Nanobody substitutions against a Nocardia DUF4440 protein

The nanobody covered a mixed surface on its target, a DUF4440 domain-containing protein from Nocardia. Strands, loops and part of a helix placed aromatic and aliphatic side chains there alongside polar and charged ones. All structures and outcomes below came from prediction, and none was measured.

Target: MATTPTTGALHDRLVPLLDAWMAAIVANDAARIGEFMTDDWTMVSENGITSARDFLGFIASGALTHSAMQRVGDPVIQSHGTVAVLTVRVTNTAHYQGKRFDADEWTTDVYVETPQGWRCSLSHITAVATV

Starting nanobody: EVQLVESGGGLVQAGGSLRLSCAASGSPVRRKYMGWYRQAPGKQRVVVASINLGGSTDYSNSVKGRFTISRDNAKNTVYLQMNSLKPEDTAVYYCWLLAWPPKEYWGQGTQVTVSS

The predicted pose of the binder on its target:
Amino acid sequence: MATTPTTGALHDRLVPLLDAWMAAIVANDAARIGEFMTDDWTMVSENGITSARDFLGFIASGALTHSAMQRVGDPVIQSHGTVAVLTVRVTNTAHYQGKRFDADEWTTDVYVETPQGWRCSLSHITAVATV
Amino acid sequence: EVQLVESGGGLVQAGGSLRLSCAASGSPVRRKYMGWYRQAPGKQRVVVASINLGGSTDYSNSVKGRFTISRDNAKNTVYLQMNSLKPEDTAVYYCWLLAWPPKEYWGQGTQVTVSS
């Protein structure tokens, strides 16, 4: 019985998924963005926990827009059955209520396998230190 | 969580000066969008001064040249120096912080009353 290398196969699935999710974010398409997330997705940052409803609502209303988002380097992926942890550095440009934010962050995304495919259930963000 | 506490308001005669302070806890003020808003009786809350992530400042036309916003990262505090005060500056002044990812925080407000 041949073993399948799960991390390599998972990398080939999850990295394009992440890239598609980032593209949806830069398109500012709240419905499309939500398709990559579980209903109970949260984002954790130094400011606490942001719900999927609040995040998508900011985008749907136009209060939050993203104009650029890029991966920096290759993601690190850890597979644990139906759960995968993807860590990657991401830069982005966003505007909130007209105020520009340029971010450079380590992002850890926890993906879970669902009947509809892999979806992100948690994003944890740590700002990259600057001089 | 994040709390903003204003101080320094009060009663002052026209032409006088006040310095408002906004002490933050639960978040550094470093590299945050912060500002001061005011609400005069019967009016909407409007921006007075702001300081962006890089330290650049902006002011409403009504206060340019009279008010100065500044940030002291070591004290985790933002200030509004108000000079040449006028009766039309009478308002409740609110400290404001916009964190990223987006979340807004407001202070309780401090009353400034400028008598003629």

Residues were numbered sequentially along each chain, without an antibody scheme. Every substitution was in the binder and was made on the current lead, the best design up to that point.

The first design carried P101->L in CDR3, where the proline rested against target M43 and S45. Compared with the starting sequence, it produced looser predicted binding. The leucine variant could not be placed reliably, so the cause was unclear, though this version of the loop may have needed proline's rigidity.

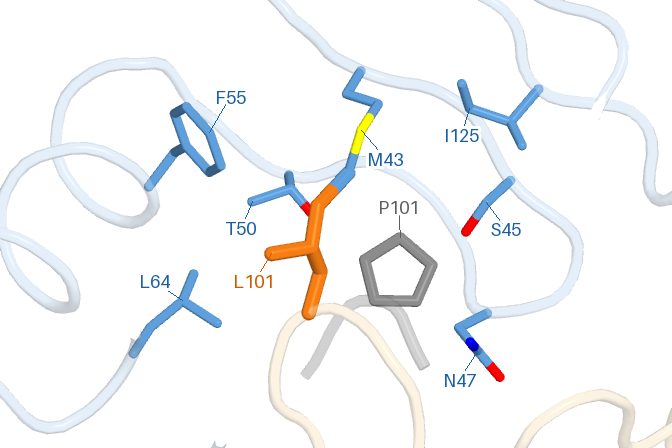
P101->L near target M43, S45 and L64, with the old side chain gray, the new one orange and target residues blue. In every panel, a dashed line is a polar contact in that particular model; a bond that most other predictions lack is treated as absent in the text.

Binding was next evaluated for L98->R, P101->L and P102->L, all in CDR3. Beyond the P101 contacts, binder L98 lay against target Y96 and F101, and binder P102 against target L64 and Y96. The combination greatly hurt predicted binding and gave no dependable complex. Putting a charge beside aromatic rings and freeing the backbone of both prolines were plausible costs, but they could not be separated.

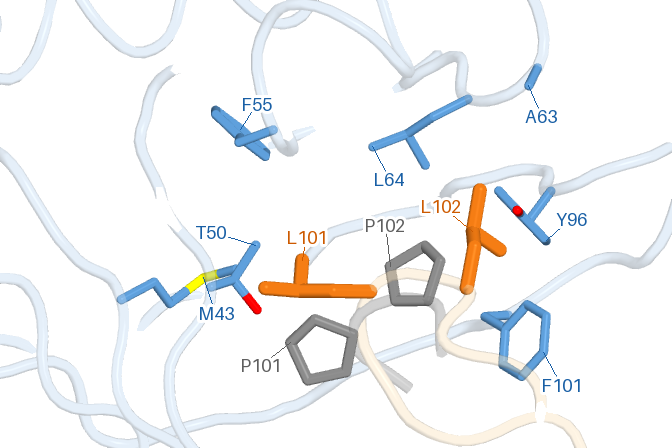
P101->L and P102->L overlaid on the earlier pose, near target M43, L64 and Y96.

Another design combined L98->A with K103->Y and Y105->F, replacing the leucine on the target's aromatic rings and CDR3 residues that only grazed target N47. It was a weaker predicted hit than the current lead. Its position on the target was uncertain; alanine may have been too short to fill the leucine's place.

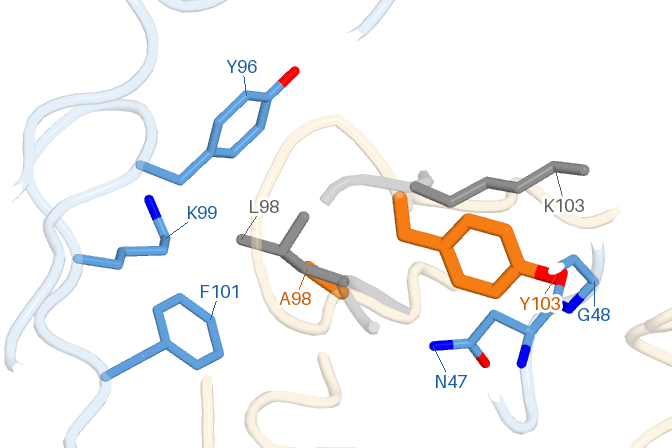
L98->A and K103->Y overlaid on the earlier pose, near target N47, Y96 and F101.

Y33->K, L98->F and A99->V came together. Binder Y33 in CDR1 had leaned on target K99 and F101, sharing the latter with binder L98, while binder A99 met target N47. Applied to the current lead, the set strongly disfavored binding in the prediction. No trustworthy arrangement emerged, and either the missing tyrosine ring or the extra bulk in CDR3 could have been responsible.

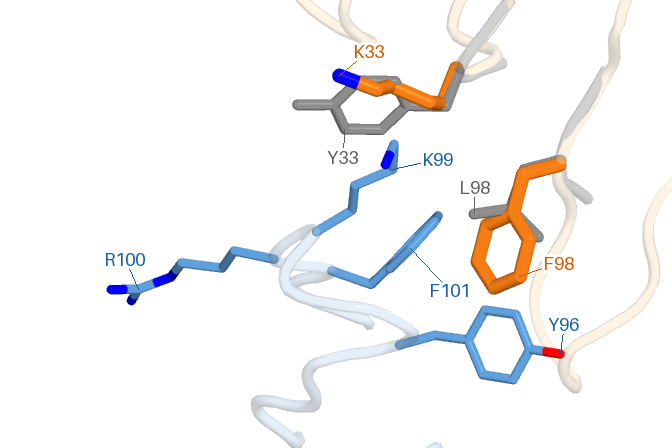
Y33->K and L98->F overlaid on the earlier pose, near target Y96, K99 and F101.

L53->N changed a CDR2 leucine that touched target F101. Compared with the current lead, still the starting sequence, it produced looser modelled binding. The new contacts could not be established, but a polar amide was probably a poor replacement while this position faced a phenyl ring.

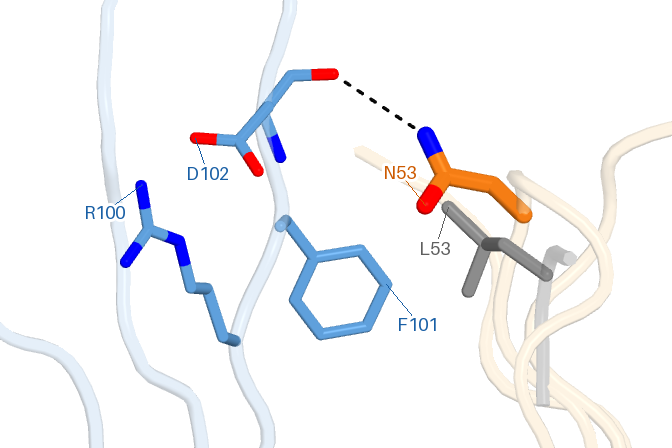
L53->N beside target R100, F101 and D102.

The next design joined V29->R in CDR1, S50->T in CDR2 and P102->M in CDR3. Of the old residues, only the proline had steady partners, target L64 and Y96. These substitutions helped predicted binding and were carried forward. The binder shifted, and its M102 reached target M43, T50, F55 and F58 as well as L64 and Y96. Binder T50 hydrogen-bonded to target K99, and binder R29 brushed target E46. Elsewhere, binder Y33 gained a hydrogen bond to the target R100 backbone, and binder L53 left target F101. A long, flexible methionine seemed well suited to the largely nonpolar patch, although its contribution was not isolated.

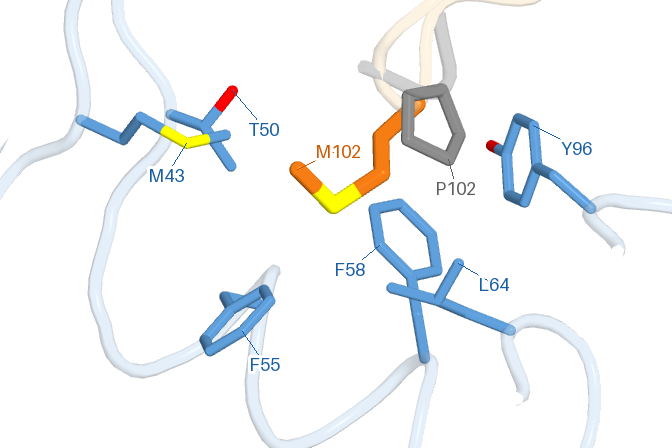
P102->M among target M43, T50, F55, F58, L64 and Y96.

P28->I replaced a CDR1 proline that sat against target N47. This binder was a stronger predicted hit and became the current lead. The isoleucine had no lasting target contact, but the backbone of binder P101 gained a hydrogen bond to target N47. The benefit was probably indirect, through a change in how the loops settled.

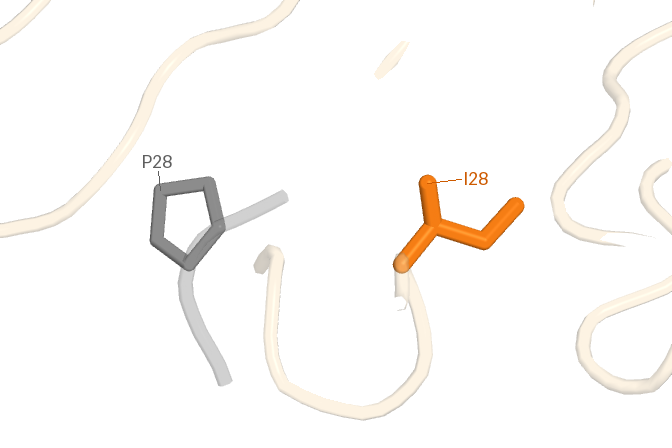
P28->I with the old binder overlaid on the new pose and no target residue close enough to draw.

Y33->F, D58->N and A99->G were then applied. Binder Y33 held target K99, F101 and the R100 backbone, while binder D58 in CDR2 and A99 lightly touched target K99 and N47, respectively. The set was predicted to disfavor binding heavily, and no reliable placement was found. Phenylalanine lacks tyrosine's hydrogen-bonding hydroxyl and glycine makes a loop more mobile, so either might have contributed.

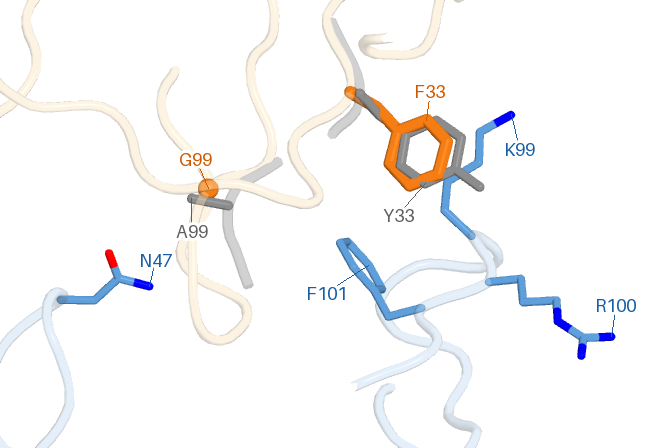
Y33->F and A99->G overlaid on the earlier pose, near target N47, K99, R100 and F101.

R30->K, Y33->H and W100->A altered that tyrosine again, along with a CDR1 arginine salt-bridged to target E46 and a CDR3 tryptophan. The tryptophan covered target L64, A94, F101 and A103 and hydrogen-bonded to target N47 and E105. Compared with the current lead, the design produced looser computed binding. Histidine preserved the tyrosine's contacts, but lysine lost the salt bridge, alanine touched only target N47, and the binder shifted. The lost ion pair and lost indole surface were the likelier causes.

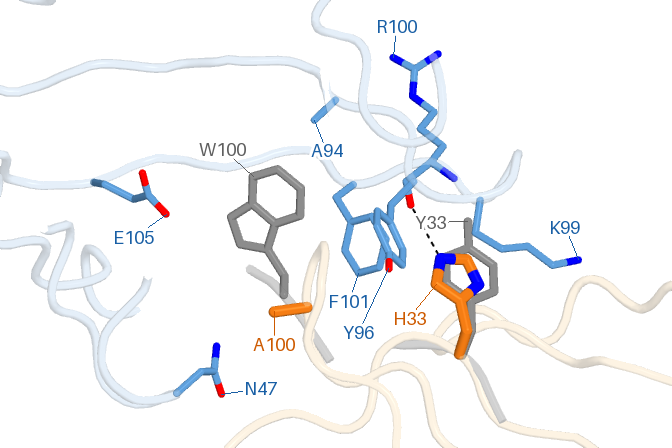
W100->A and Y33->H near target N47, A94, K99, F101 and E105.

Binding was evaluated for R30->S, L53->S and P101->L. Binder R30 paired with target E46, binder L53 had no regular partner, and binder P101 contacted target M43, S45, I125 and N47. The set helped predicted binding and was kept. In a shifted pose, binder S30 hydrogen-bonded to target E46, binder S53 stayed free, and binder L101 nestled against target T50, F58, L64 and Y96. Binder R31 gained a salt bridge to target E105, while binder T50 let go of target K99. Because P101->L alone had set the starting design back, its effect apparently depended on the surrounding sequence, or its companions outweighed it.

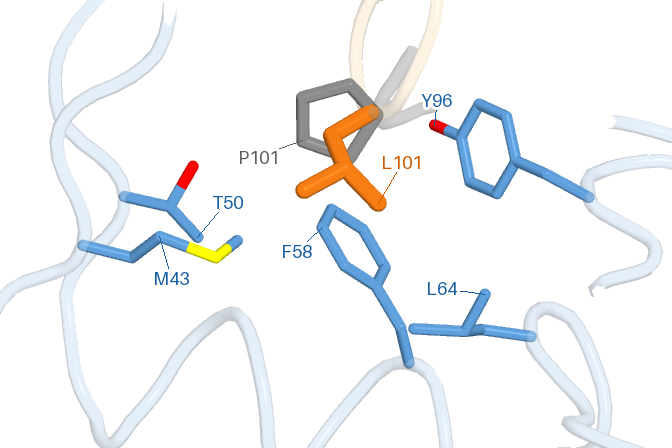
P101->L near target T50, F58, L64 and Y96, with the old binder overlaid on the new pose.

R31->S removed the CDR1 arginine that now bridged target E46 and E105 and lay against target F101. The binder was a far weaker predicted hit than the current lead. Serine made no persistent contact, and binder L101 came away from target L64. This single substitution suggested that the acidic patch called for a long, positively charged side chain.

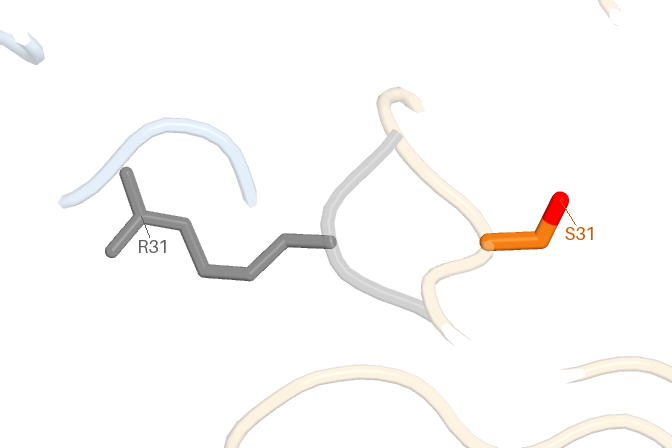
R31->S with the old binder overlaid on the new pose and no target residue close enough to draw.

Y33->N exchanged the tyrosine lying across target K99 and F101 and bonded to the target R100 backbone. Applied to the current lead, it sharply disfavored modelled binding. Asparagine kept the hydrogen bond and the contact with target F101 but no longer covered target K99. The bond alone thus seemed insufficient without a ring against the lysine's hydrocarbon stem.

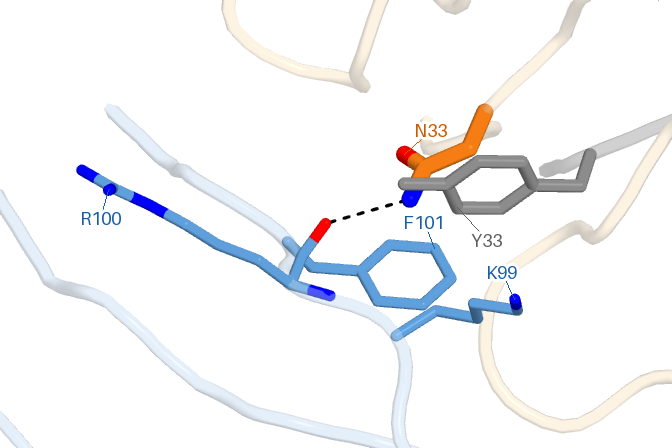
Y33->N beside target K99, R100 and F101.

L98->N put an amide where the CDR3 leucine fitted against target Y96, Q97 and K99. It produced much looser predicted binding than the current lead, with no well-defined complex. Since the side chains are similar in size, the loss of nonpolar character was the likely reason.

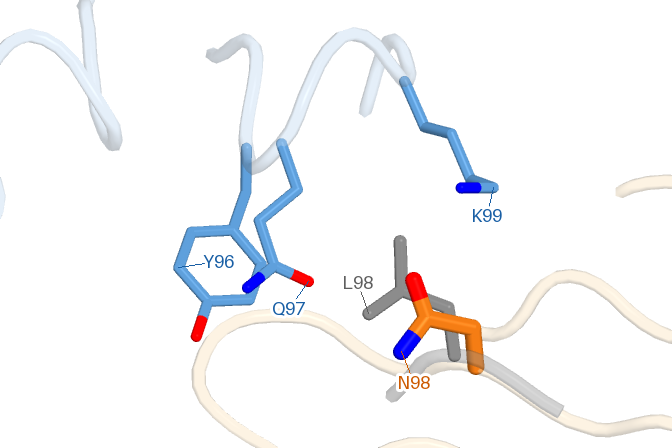
L98->N beside target Y96, Q97 and K99.

Binding was also evaluated for S53->R, at a CDR2 serine with no consistent target partner. The substitution badly hurt predicted binding and left the pose unresolved. The serine's contacts offered no explanation, although arginine's bulk or charge may have been hard to accommodate.

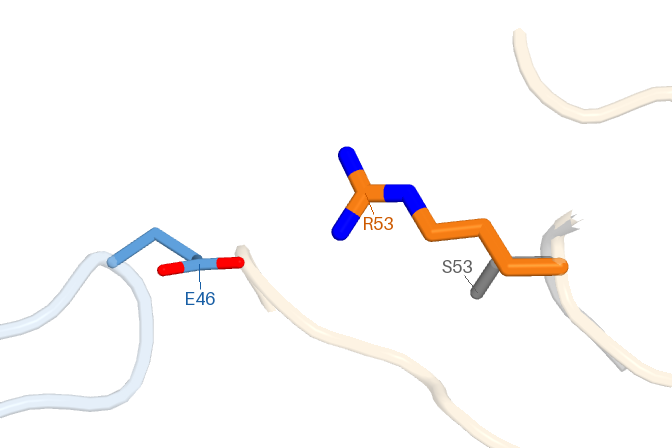
S53->R overlaid on the earlier pose, with target E46.

S30->G, A99->K and L101->I were made together. The serine had bonded to target E46, the alanine had skimmed target N47 and Y96, and the leucine had met target T50, F58, L64 and Y96. This binder was a much weaker computed hit than the current lead. Glycine lost the serine's hydrogen bond, lysine leaned on target N47, and isoleucine gained target M43 and F55 but lost Y96. Those losses may have outweighed the gains, though no substitution could be blamed individually.

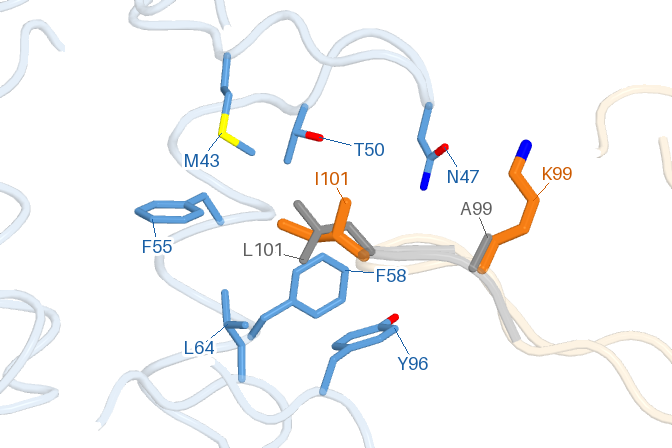
L101->I and A99->K near target M43, N47, F55, F58 and Y96.

A99->Q changed only the CDR3 alanine at the edge of target N47 and Y96. Applied to the current lead, it favored predicted binding and was retained. Glutamine itself merely grazed target Y96 and F101, and binder L101 lost target T50, but binder R29 and S30 gained backbone-mediated hydrogen bonds with target E46. The improvement may therefore have come from better seating of CDR1.

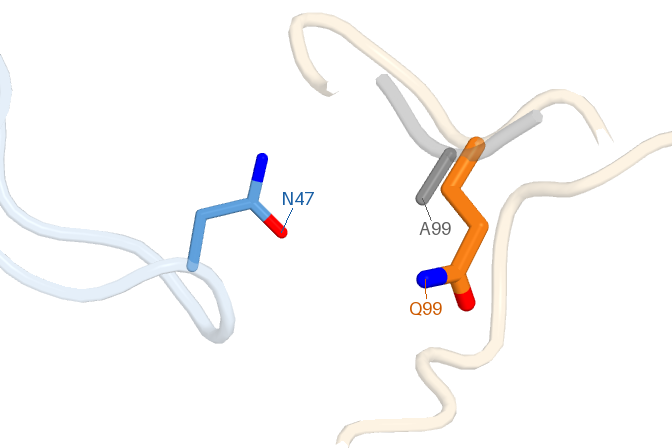
A99->Q near target N47.

That design was the best overall and was predicted to bind far better than the start. It carried P28->I, V29->R, R30->S, S50->T, L53->S, A99->Q, P101->L and P102->M.

Final nanobody: EVQLVESGGGLVQAGGSLRLSCAASGSIRSRKYMGWYRQAPGKQRVVVATINSGGSTDYSNSVKGRFTISRDNAKNTVYLQMNSLKPEDTAVYYCWLLQWLMKEYWGQGTQVTVSS

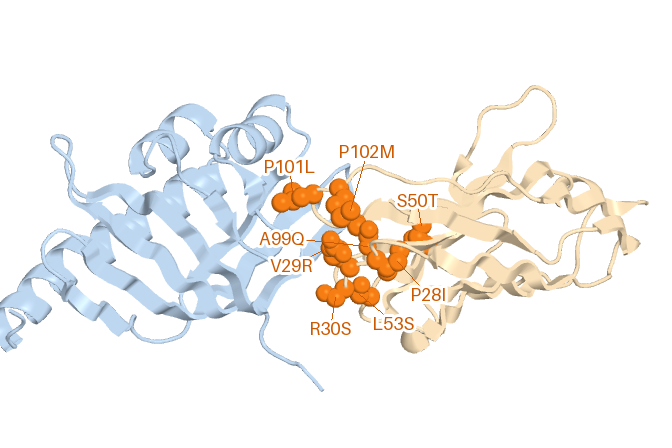
The final complex, with the target pale blue, the binder pale orange and side chains that differ from the start as orange spheres.

The predictions favored a binder that met the target's acidic residues with CDR1 and its nonpolar surface with CDR3. The clearest preferences, each supported by a single substitution, were for arginine at binder 31 reaching target E46 and E105, tyrosine at binder 33 across target K99 to F101, and leucine at binder 98 against target Y96, Q97 and K99. Combined substitutions gave less direct support to tryptophan at binder 100 and leucine at binder 101 over target L64 and Y96, and to a hydrogen-bond donor at binder 30 for target E46. Binder M102 ended up against target N47, with a backbone bond to target Y96, so its role had changed along the way. Binder I28 and Q99 appeared to help indirectly.

The predictions argued against small polar replacements at binder 31, 33 and 98, and against arginine at binder 53 even when that position made no steady contact. Replacing the CDR3 prolines was favored only in particular combinations, each accompanied by a shift in pose.